Designing a minibinder against a Burkholderiales DUF4399 domain

The site on this DUF4399 domain-containing protein from Burkholderiales is mostly loop, with a little strand, and it mixes nonpolar side chains with histidines and charges of both signs. Covering such a surface removes water from polar groups, so a binder has to supply new partners for them while fitting an uneven shape. Every structure and outcome here is computed, by predicting the complex and scoring its interface, and none is measured.

Target sequence: MRGVSFDGLSTQKERAMLYNKWLAGAFTAAALFASASAHAEARVYFVEPADGASVSSPVHVKFGLEGDIVLRPAGDMTPHTGHHHLLIDGKPVARGDVIPANDHSLHFGKPQTETEVRLSPGRHTLTLQFGDGAHRSYGPEMSQTITVNVK

Starting binder, 93 residues: MSEEELEELVKEKVPELVEKIKDKSDEELEEIVKKALEKLGVEVDVEGNKKLLAAWRWVLQYVRDNYDKIKNFSDFSPNELKMLLELLEVVKQ

Structure prediction before any mutation:
């Protein structure tokens, strides 16, 4: 009785059907995400200064924000919201990681989109990093690093 | 109280907070935050409240490490300013 309905043929058919159902579900989910992604992707960028600029301290810095993301005060846990951090001589922060709270990290939680920054003479990197209300990174895709030469 | 009045109050009080926390480790700062949140009736082990703990800890670490560079307290949200005042009350005891 059992050998007629079982091991070789039925199991492979069942696996194929499960894979097809799984693929159909994944395909449907992908179509929904594709529809949602018809809007512009979010990004952050420096309006000022230009990458490679020679500047004097204090350096005037302006931040830009575009796409499906909203600037909100620090402590607001609403999804798709956040605020800017500026990392002096730092690197982009991996998604979900705590943005550094050290003396090379500036926090714009009011939220602000511009500031003046005191920098020592020489070459510095400035990394603009977007973070959520709990100061977790949105990842390197929500960051921009530029170089400045401070006189 | 207006946001500007809150900023001025925090500016007046935060030097005392800094004096009490400047030598504390990250672990000690976390314990201060837990005490403050528990005093407010917040259970820090609840999943949603872990984010609140992290947010408060971050701000306290930021103040400890950046006080000399903070030009004014307009860089903080009103909720963060209130948080700093509550933390001061905990460390005064």
């Amino acid at each position: 009785m059992r050998g007629v309905s079982f091991d070789g043929l039925s199991t492979q058919k069942e696996r194929a059907m499960l894979y097809n159902k799984w693929l159909a579900g994944a395909f449907t989910a992908a179509a929904l995400f594709a529809s949602a992604s018809a809007h512009a992707e979010a990004r952050v960028y420096f309006v000022e200064p230009a990458d490679g600029a020679s500047v004097s301290s204090p350096v005037h810095v302006k931040f830009g924000l575009e796409g499906d993301i909203v600037l909100r005060p620090a402590g607001d846990m609403t999804p798709h919201t956040g605020h800017h951090h500026l990392l002096i001589d730092g690197k982009p922060v991996a998604r979900g990681d705590v943005i550094p709270a050290n003396d090379h990290s500036l926090h714009f939680g009011k939220p602000q989109t511009e500031t003046e920054v005191r920098l020592s003479p020489g070459r510095h990197t400035l990394t603009l990093q977007f973070g959520d209300g709990a100061h977790r990174s949105y990842g390197p895709e929500m960051s921009q690093t530029i170089t400045v030469n401070v006189k | 109280m207006s946001e500007e009045e809150l900023e001025e109050l925090v500016k007046e009080k935060v030097p005392e907070l800094v004096e009490k926390i400047k030598d504390k480790s990250d672990e000690e700062l976390e314990e201060i935050v837990k005490k403050a949140l528990e005093k407010l009736g917040v259970e820090v082990d609840v999943e949603g409240n872990k984010k609140l703990l992290a947010a408060w800890r971050w701000v306290l670490q930021y103040v400890r490490d950046n006080y000399d560079k903070i030009k004014n307290f307009s860089d903080f949200s009103p909720n963060e300013l209130k948080m700093l005042l509550e933390l001061l009350e905990v460390v005064k005891q």

Substitutions always refer to the binder. Each variant is made from, and compared with, the best design so far, called the baseline. The first baseline is the starting binder, which the model cannot place on the target with confidence.

1. L52->I, A54->V and D65->N, all in helix 3, are predicted to strengthen binding greatly, and this variant becomes the baseline. The binder now has a definite position. Its I52 grazes target M77, V54 rests on target A134, and N65 lies against target N102 while hydrogen-bonding to the backbone of target A101. An amide can donate a hydrogen bond to a backbone carbonyl, which aspartate normally cannot, but the gain belongs to the three substitutions together.

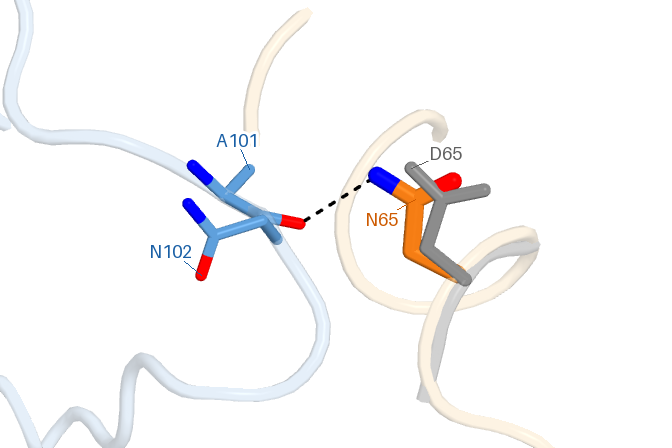
D65->N beside target A101 and N102, with the old side chain gray, the new one orange and target residues blue. Dashes in these pictures mark polar contacts in a single prediction; the description keeps to bonds found in a majority of the models.

2. With K39->T and W58->Y, the design is far less likely to bind, by the model, and no reliable complex emerges. In the baseline, K39 of helix 2 only brushes target Q12. W58 of helix 3 contacts target H85, A101, H107 and H135 and hydrogen-bonds to the target's I99 backbone. Tyrosine probably cannot reproduce both the broad face and the NH placement of the indole, making it the likelier cause.

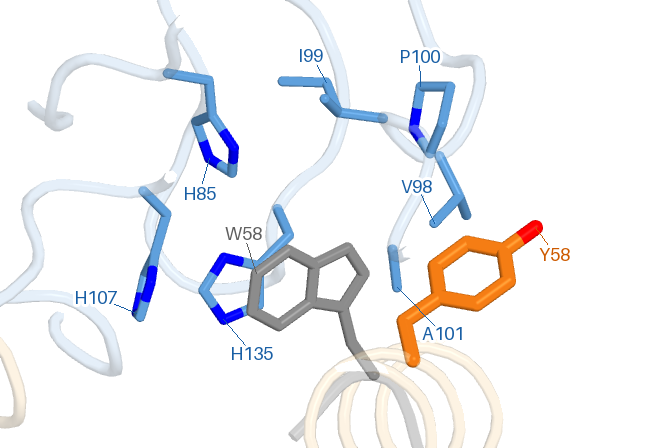
W58->Y among target H85, I99, A101, H107 and H135.

3. The variant carrying E7->Q, W58->H and E80->N is expected to be a much weaker binder, with no dependable placement. It alters the helix 1 glutamate that pairs with target K110, shrinks the tryptophan, and shortens and neutralizes E80. That helix 4 glutamate lies against target A74 and H107 and hydrogen-bonds to both H107 and H135. Any of these changes could contribute.

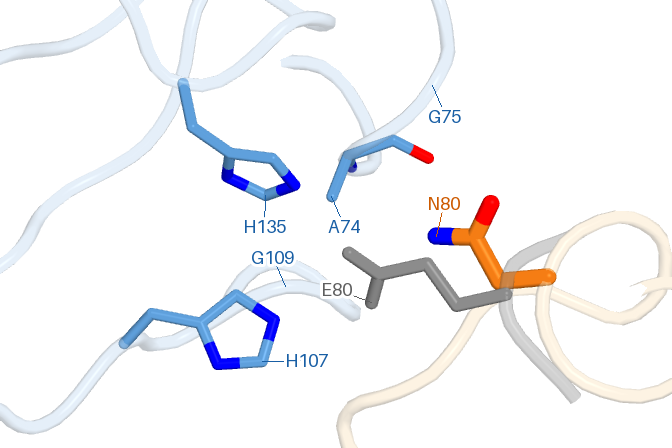
E80->N near target A74, H107 and H135.

4. K39->R with F76->W is far inferior by the score, and the model again cannot settle on a complex. Arginine keeps the charge at a position that scarcely reaches the target. Suspicion therefore falls on binder F76, a loop residue resting on target H107, where a larger ring may not fit. Position 39 has changed in two poor variants, however, so it cannot be cleared.

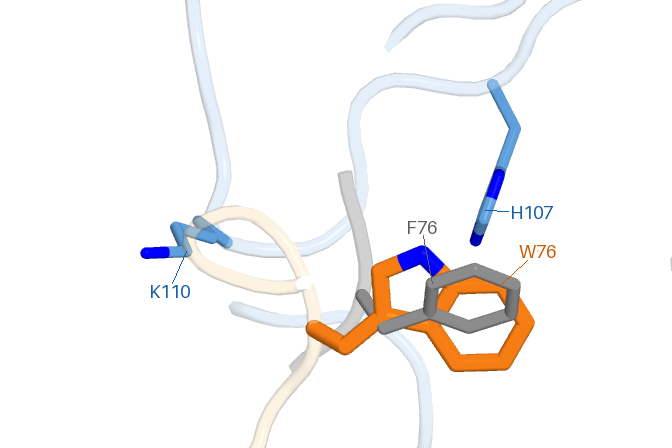
F76->W beside target H107 and K110.

5. R57->L and S74->D yield a design expected to be a stronger binder, and both are carried forward. Position 57 in helix 3 has no lasting target contact before or after. In the binder's loop, the backbone of S74 hydrogen-bonds to target Q112, and that of D74 bonds to K110 as well. Binder N79 gains a hydrogen bond to the target's A74 backbone, while binder D75 loses one to Q112. The loop may be seating better, though the effect of L57 cannot be separated.

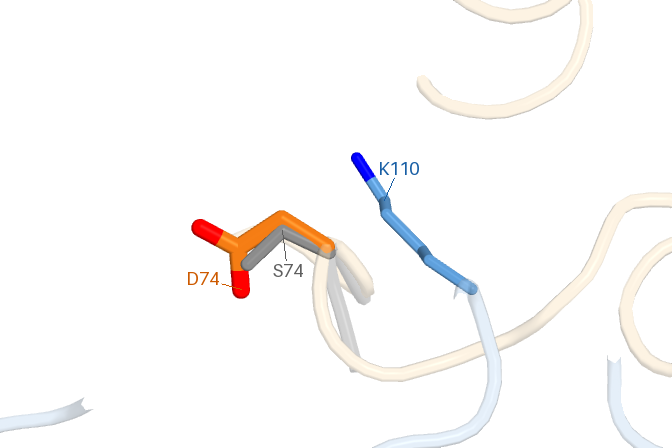
S74->D next to target K110.

6. D74->Y plus E80->D is predicted to weaken binding severely, leaving the binder's position uncertain. Tyrosine adds bulk to the loop whose backbone meets target K110 and Q112. Aspartate retains the charge of E80 but is one methylene shorter, perhaps too short to reach both target H107 and H135.

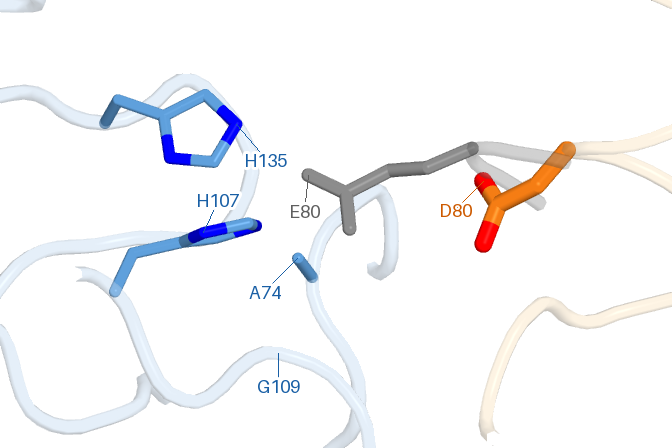
E80->D near target A74, H107 and H135.

7. Combining D75->L, F76->L and E80->K makes binding much less likely, by the model, which finds no convincing arrangement. In the baseline, binder D75 and target G109 share a backbone hydrogen bond, and F76 and E80 both touch target H107. Removing the aromatic ring and replacing two acids with a leucine and a lysine plausibly disrupts this whole patch.

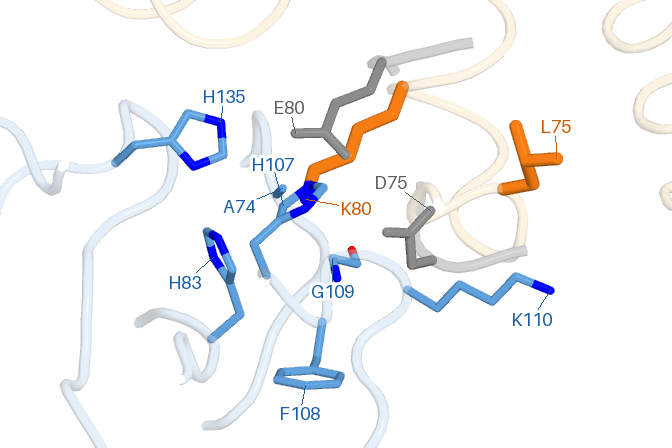
E80->K and D75->L around target A74, H107, G109, K110 and H135.

8. The E3->Q and A55->I variant is greatly inferior by the score. In helix 1, Q3 touches target K110 without the salt bridge that E3 makes. In helix 3, I55 meets target A134 as alanine does, but the binder shifts. Its V54 leaves A134, its Y62 trades contact with A101 for a hydrogen bond to the H107 backbone, and its N79 loses the bond to A74. Binder K51 and K71 end up near target R136 and R118, where like charges repel. The bulkier isoleucine may be levering the helix out of place.

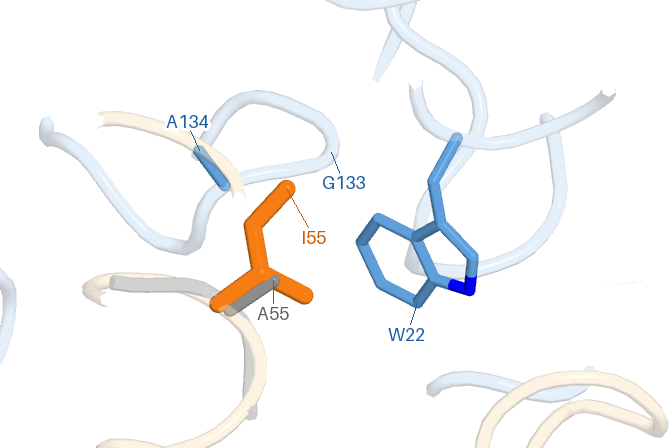
A55->I near target W22, G133 and A134.

9. A55->F, W58->N and N66->L together are expected to give a far weaker binder, and no trustworthy complex forms. Phenylalanine puts a ring where a methyl group meets target A134, asparagine gives up most of the tryptophan's surface, and leucine cannot make the hydrogen bond from N66 to the target's N102 backbone. The result fits the earlier losses involving positions 55 and 58 without isolating either.

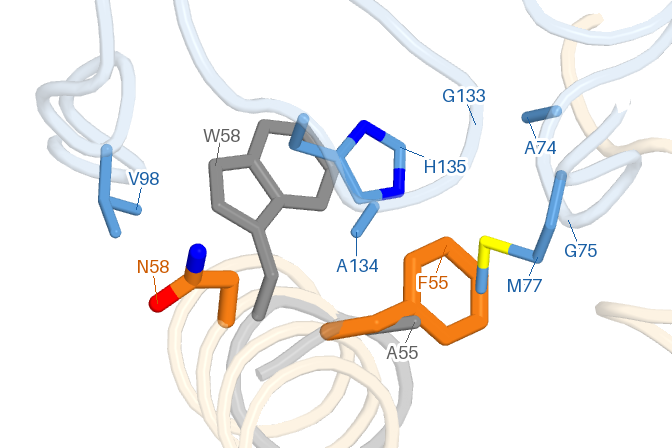
W58->N and A55->F near target M77, V98, A134 and H135.

10. E7->Y with N66->R leaves predicted binding about the same, so the baseline stands. Y7 only skims target K110, and the salt bridges from both E7 and E3 disappear. At position 66 in helix 3, the bond to the target's N102 backbone gives way to one with the D103 backbone, and the longer arginine lies along N102 and L106. Binder Y62 also gains a bond to the target's H107 backbone. Either the salt bridges matter little or the new contacts offset them.

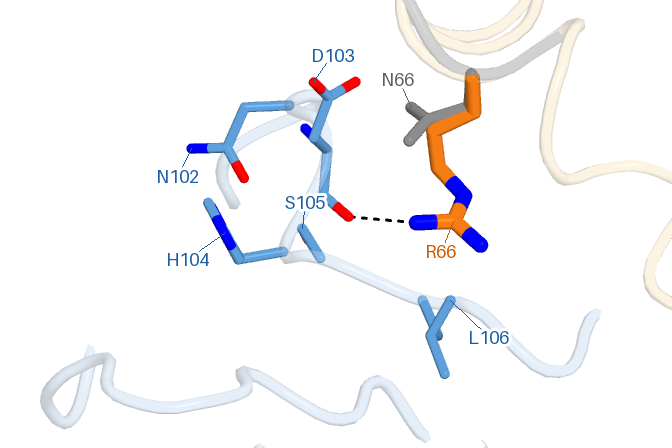
R66, from N66->R, alongside target N102, D103 and L106.

11. After E3->D, D74->G and N79->G, the design is less likely to bind, by the model. D3 no longer holds target K110, G74 keeps only faint contact with K110 and Q112, and G79 loses the hydrogen bond to target A74. Binder Y62 and E80 stop packing against H107, although K69 reaches target D103 and D75 regains its bond to Q112. The two glycines may loosen the loop and the start of helix 4.

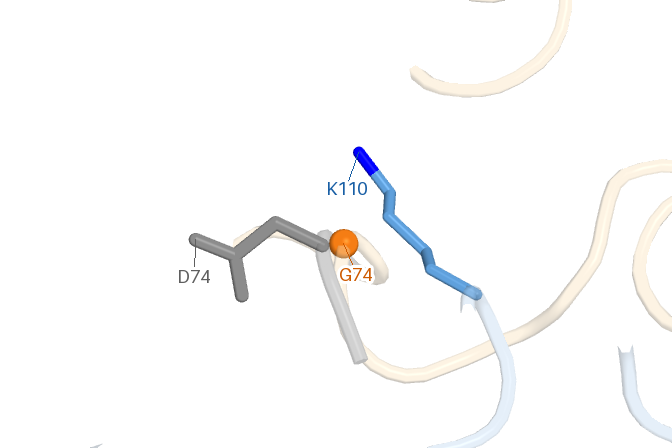
D74->G next to target K110.

12. V42->I and W56->H prove superior by the score and enter the baseline. Neither position, one in a loop and one in helix 3, makes a persistent target contact before or after. Elsewhere, binder D75 gains backbone and side-chain hydrogen bonds to target H107, and binder N79 settles against target G75. The effect is presumably indirect, and the contacts do not reveal how it arises.

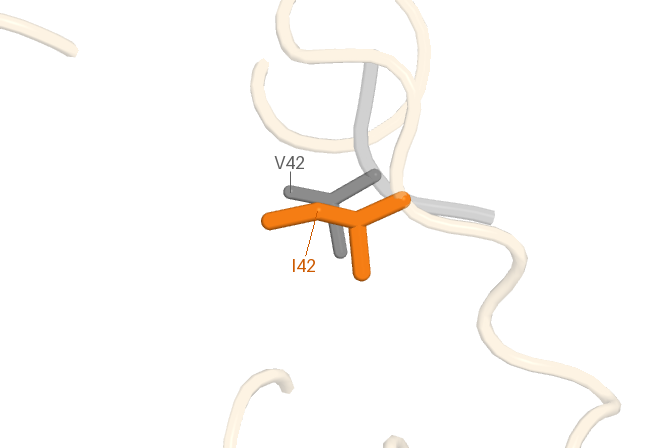
V42->I, with no target residue close enough to be drawn.

13. E7->D and I52->E are predicted to weaken binding. D7 preserves the salt bridge with target K110. Binder I52 has no consistent target contact in this baseline, and E52 only grazes target M77, a nonpolar neighbor with little to offer a carboxylate. Binder D75 also loses a hydrogen bond to H107, which may matter, though its link to either substitution is unclear.

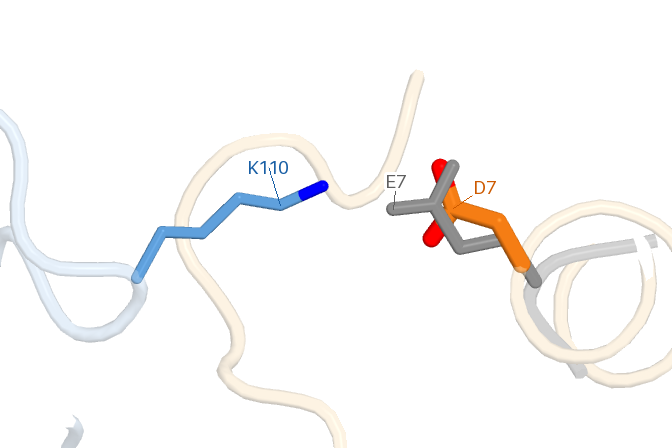
E7->D beside target K110.

14. The model rates K51->G with Y62->F about as likely to bind as the baseline, which is retained. In helix 3, K51 lies against target M77, whereas G51 just brushes M77, A134 and R136. F62 keeps the tyrosine's contact with target A101 but loses H107. Binder D75 drops its backbone bond to H107, while K69 touches target D103 and the D74 backbone bonds to K110. Neither the lysine side chain nor the tyrosine hydroxyl appears essential.

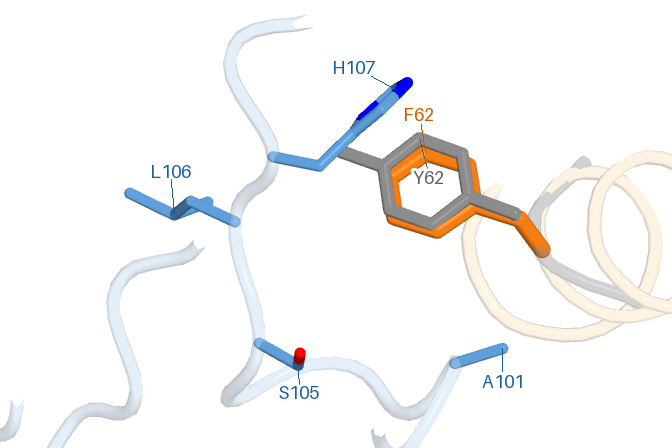
Y62->F near target A101, L106 and H107.

15. K24->M, Y62->F and D75->Q come out level by the score and are not kept. Loop position 24 stays clear of the target, and F62 again retains only A101. Q75 loses the aspartate's packing on target H107 but still hydrogen-bonds to that residue and keeps the backbone pairing with G109. Hydrogen bonding seems to count for more here than negative charge.

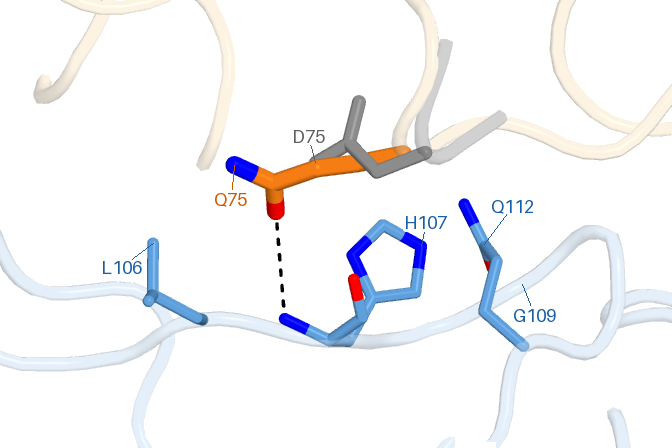
D75->Q near target L106, H107, G109 and Q112.

The best design overall is variant 12, which carries V42->I, L52->I, A54->V, W56->H, R57->L, D65->N and S74->D. Its interface is confidently modelled, and it is expected to be a far stronger binder than the starting sequence.

Final binder: MSEEELEELVKEKVPELVEKIKDKSDEELEEIVKKALEKLGIEVDVEGNKKILVAHLWVLQYVRNNYDKIKNFDDFSPNELKMLLELLEVVKQ

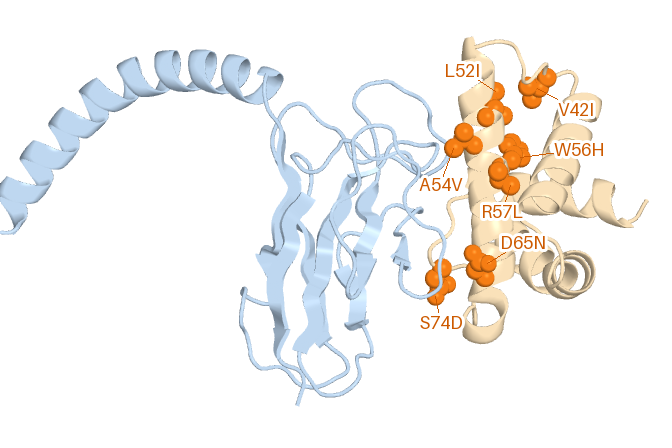
The final complex, with the target pale blue, the binder pale orange and side chains that differ from the start as orange spheres.

The predictions favor a binder that surrounds the target's histidines. Tryptophan at binder position 58 covers H85, A101, H107 and H135 and bonds to the I99 backbone, glutamate at 80 bridges H107 and H135, and phenylalanine at 76 rests on H107. Every variant altering one of these three loses its confident placement, although each also carries other substitutions.

Along helix 3, the model favors valine at 54 and alanine at 55 against target A134, an aromatic ring at 62 against A101, and asparagine at 65 bonding to the A101 backbone. Position 66 appears to accept asparagine or arginine. In the binder's loop and the start of helix 4, the favored residues are aspartate at 74, aspartate or glutamine at 75, and S77 and N79, which both bond to the target's A74 backbone. Salt bridges from binder E3 and E7 to target K110, and from binder K69 to target D103, complete the interface, but the K110 pair seems replaceable.

The predictions argue against bulk at 55, a smaller side chain at 58, a resized one at 76, and a shorter or positive one at 80. More tentatively, they disfavor an acid at 52, tyrosine at 74, and glycines at 74 and 79.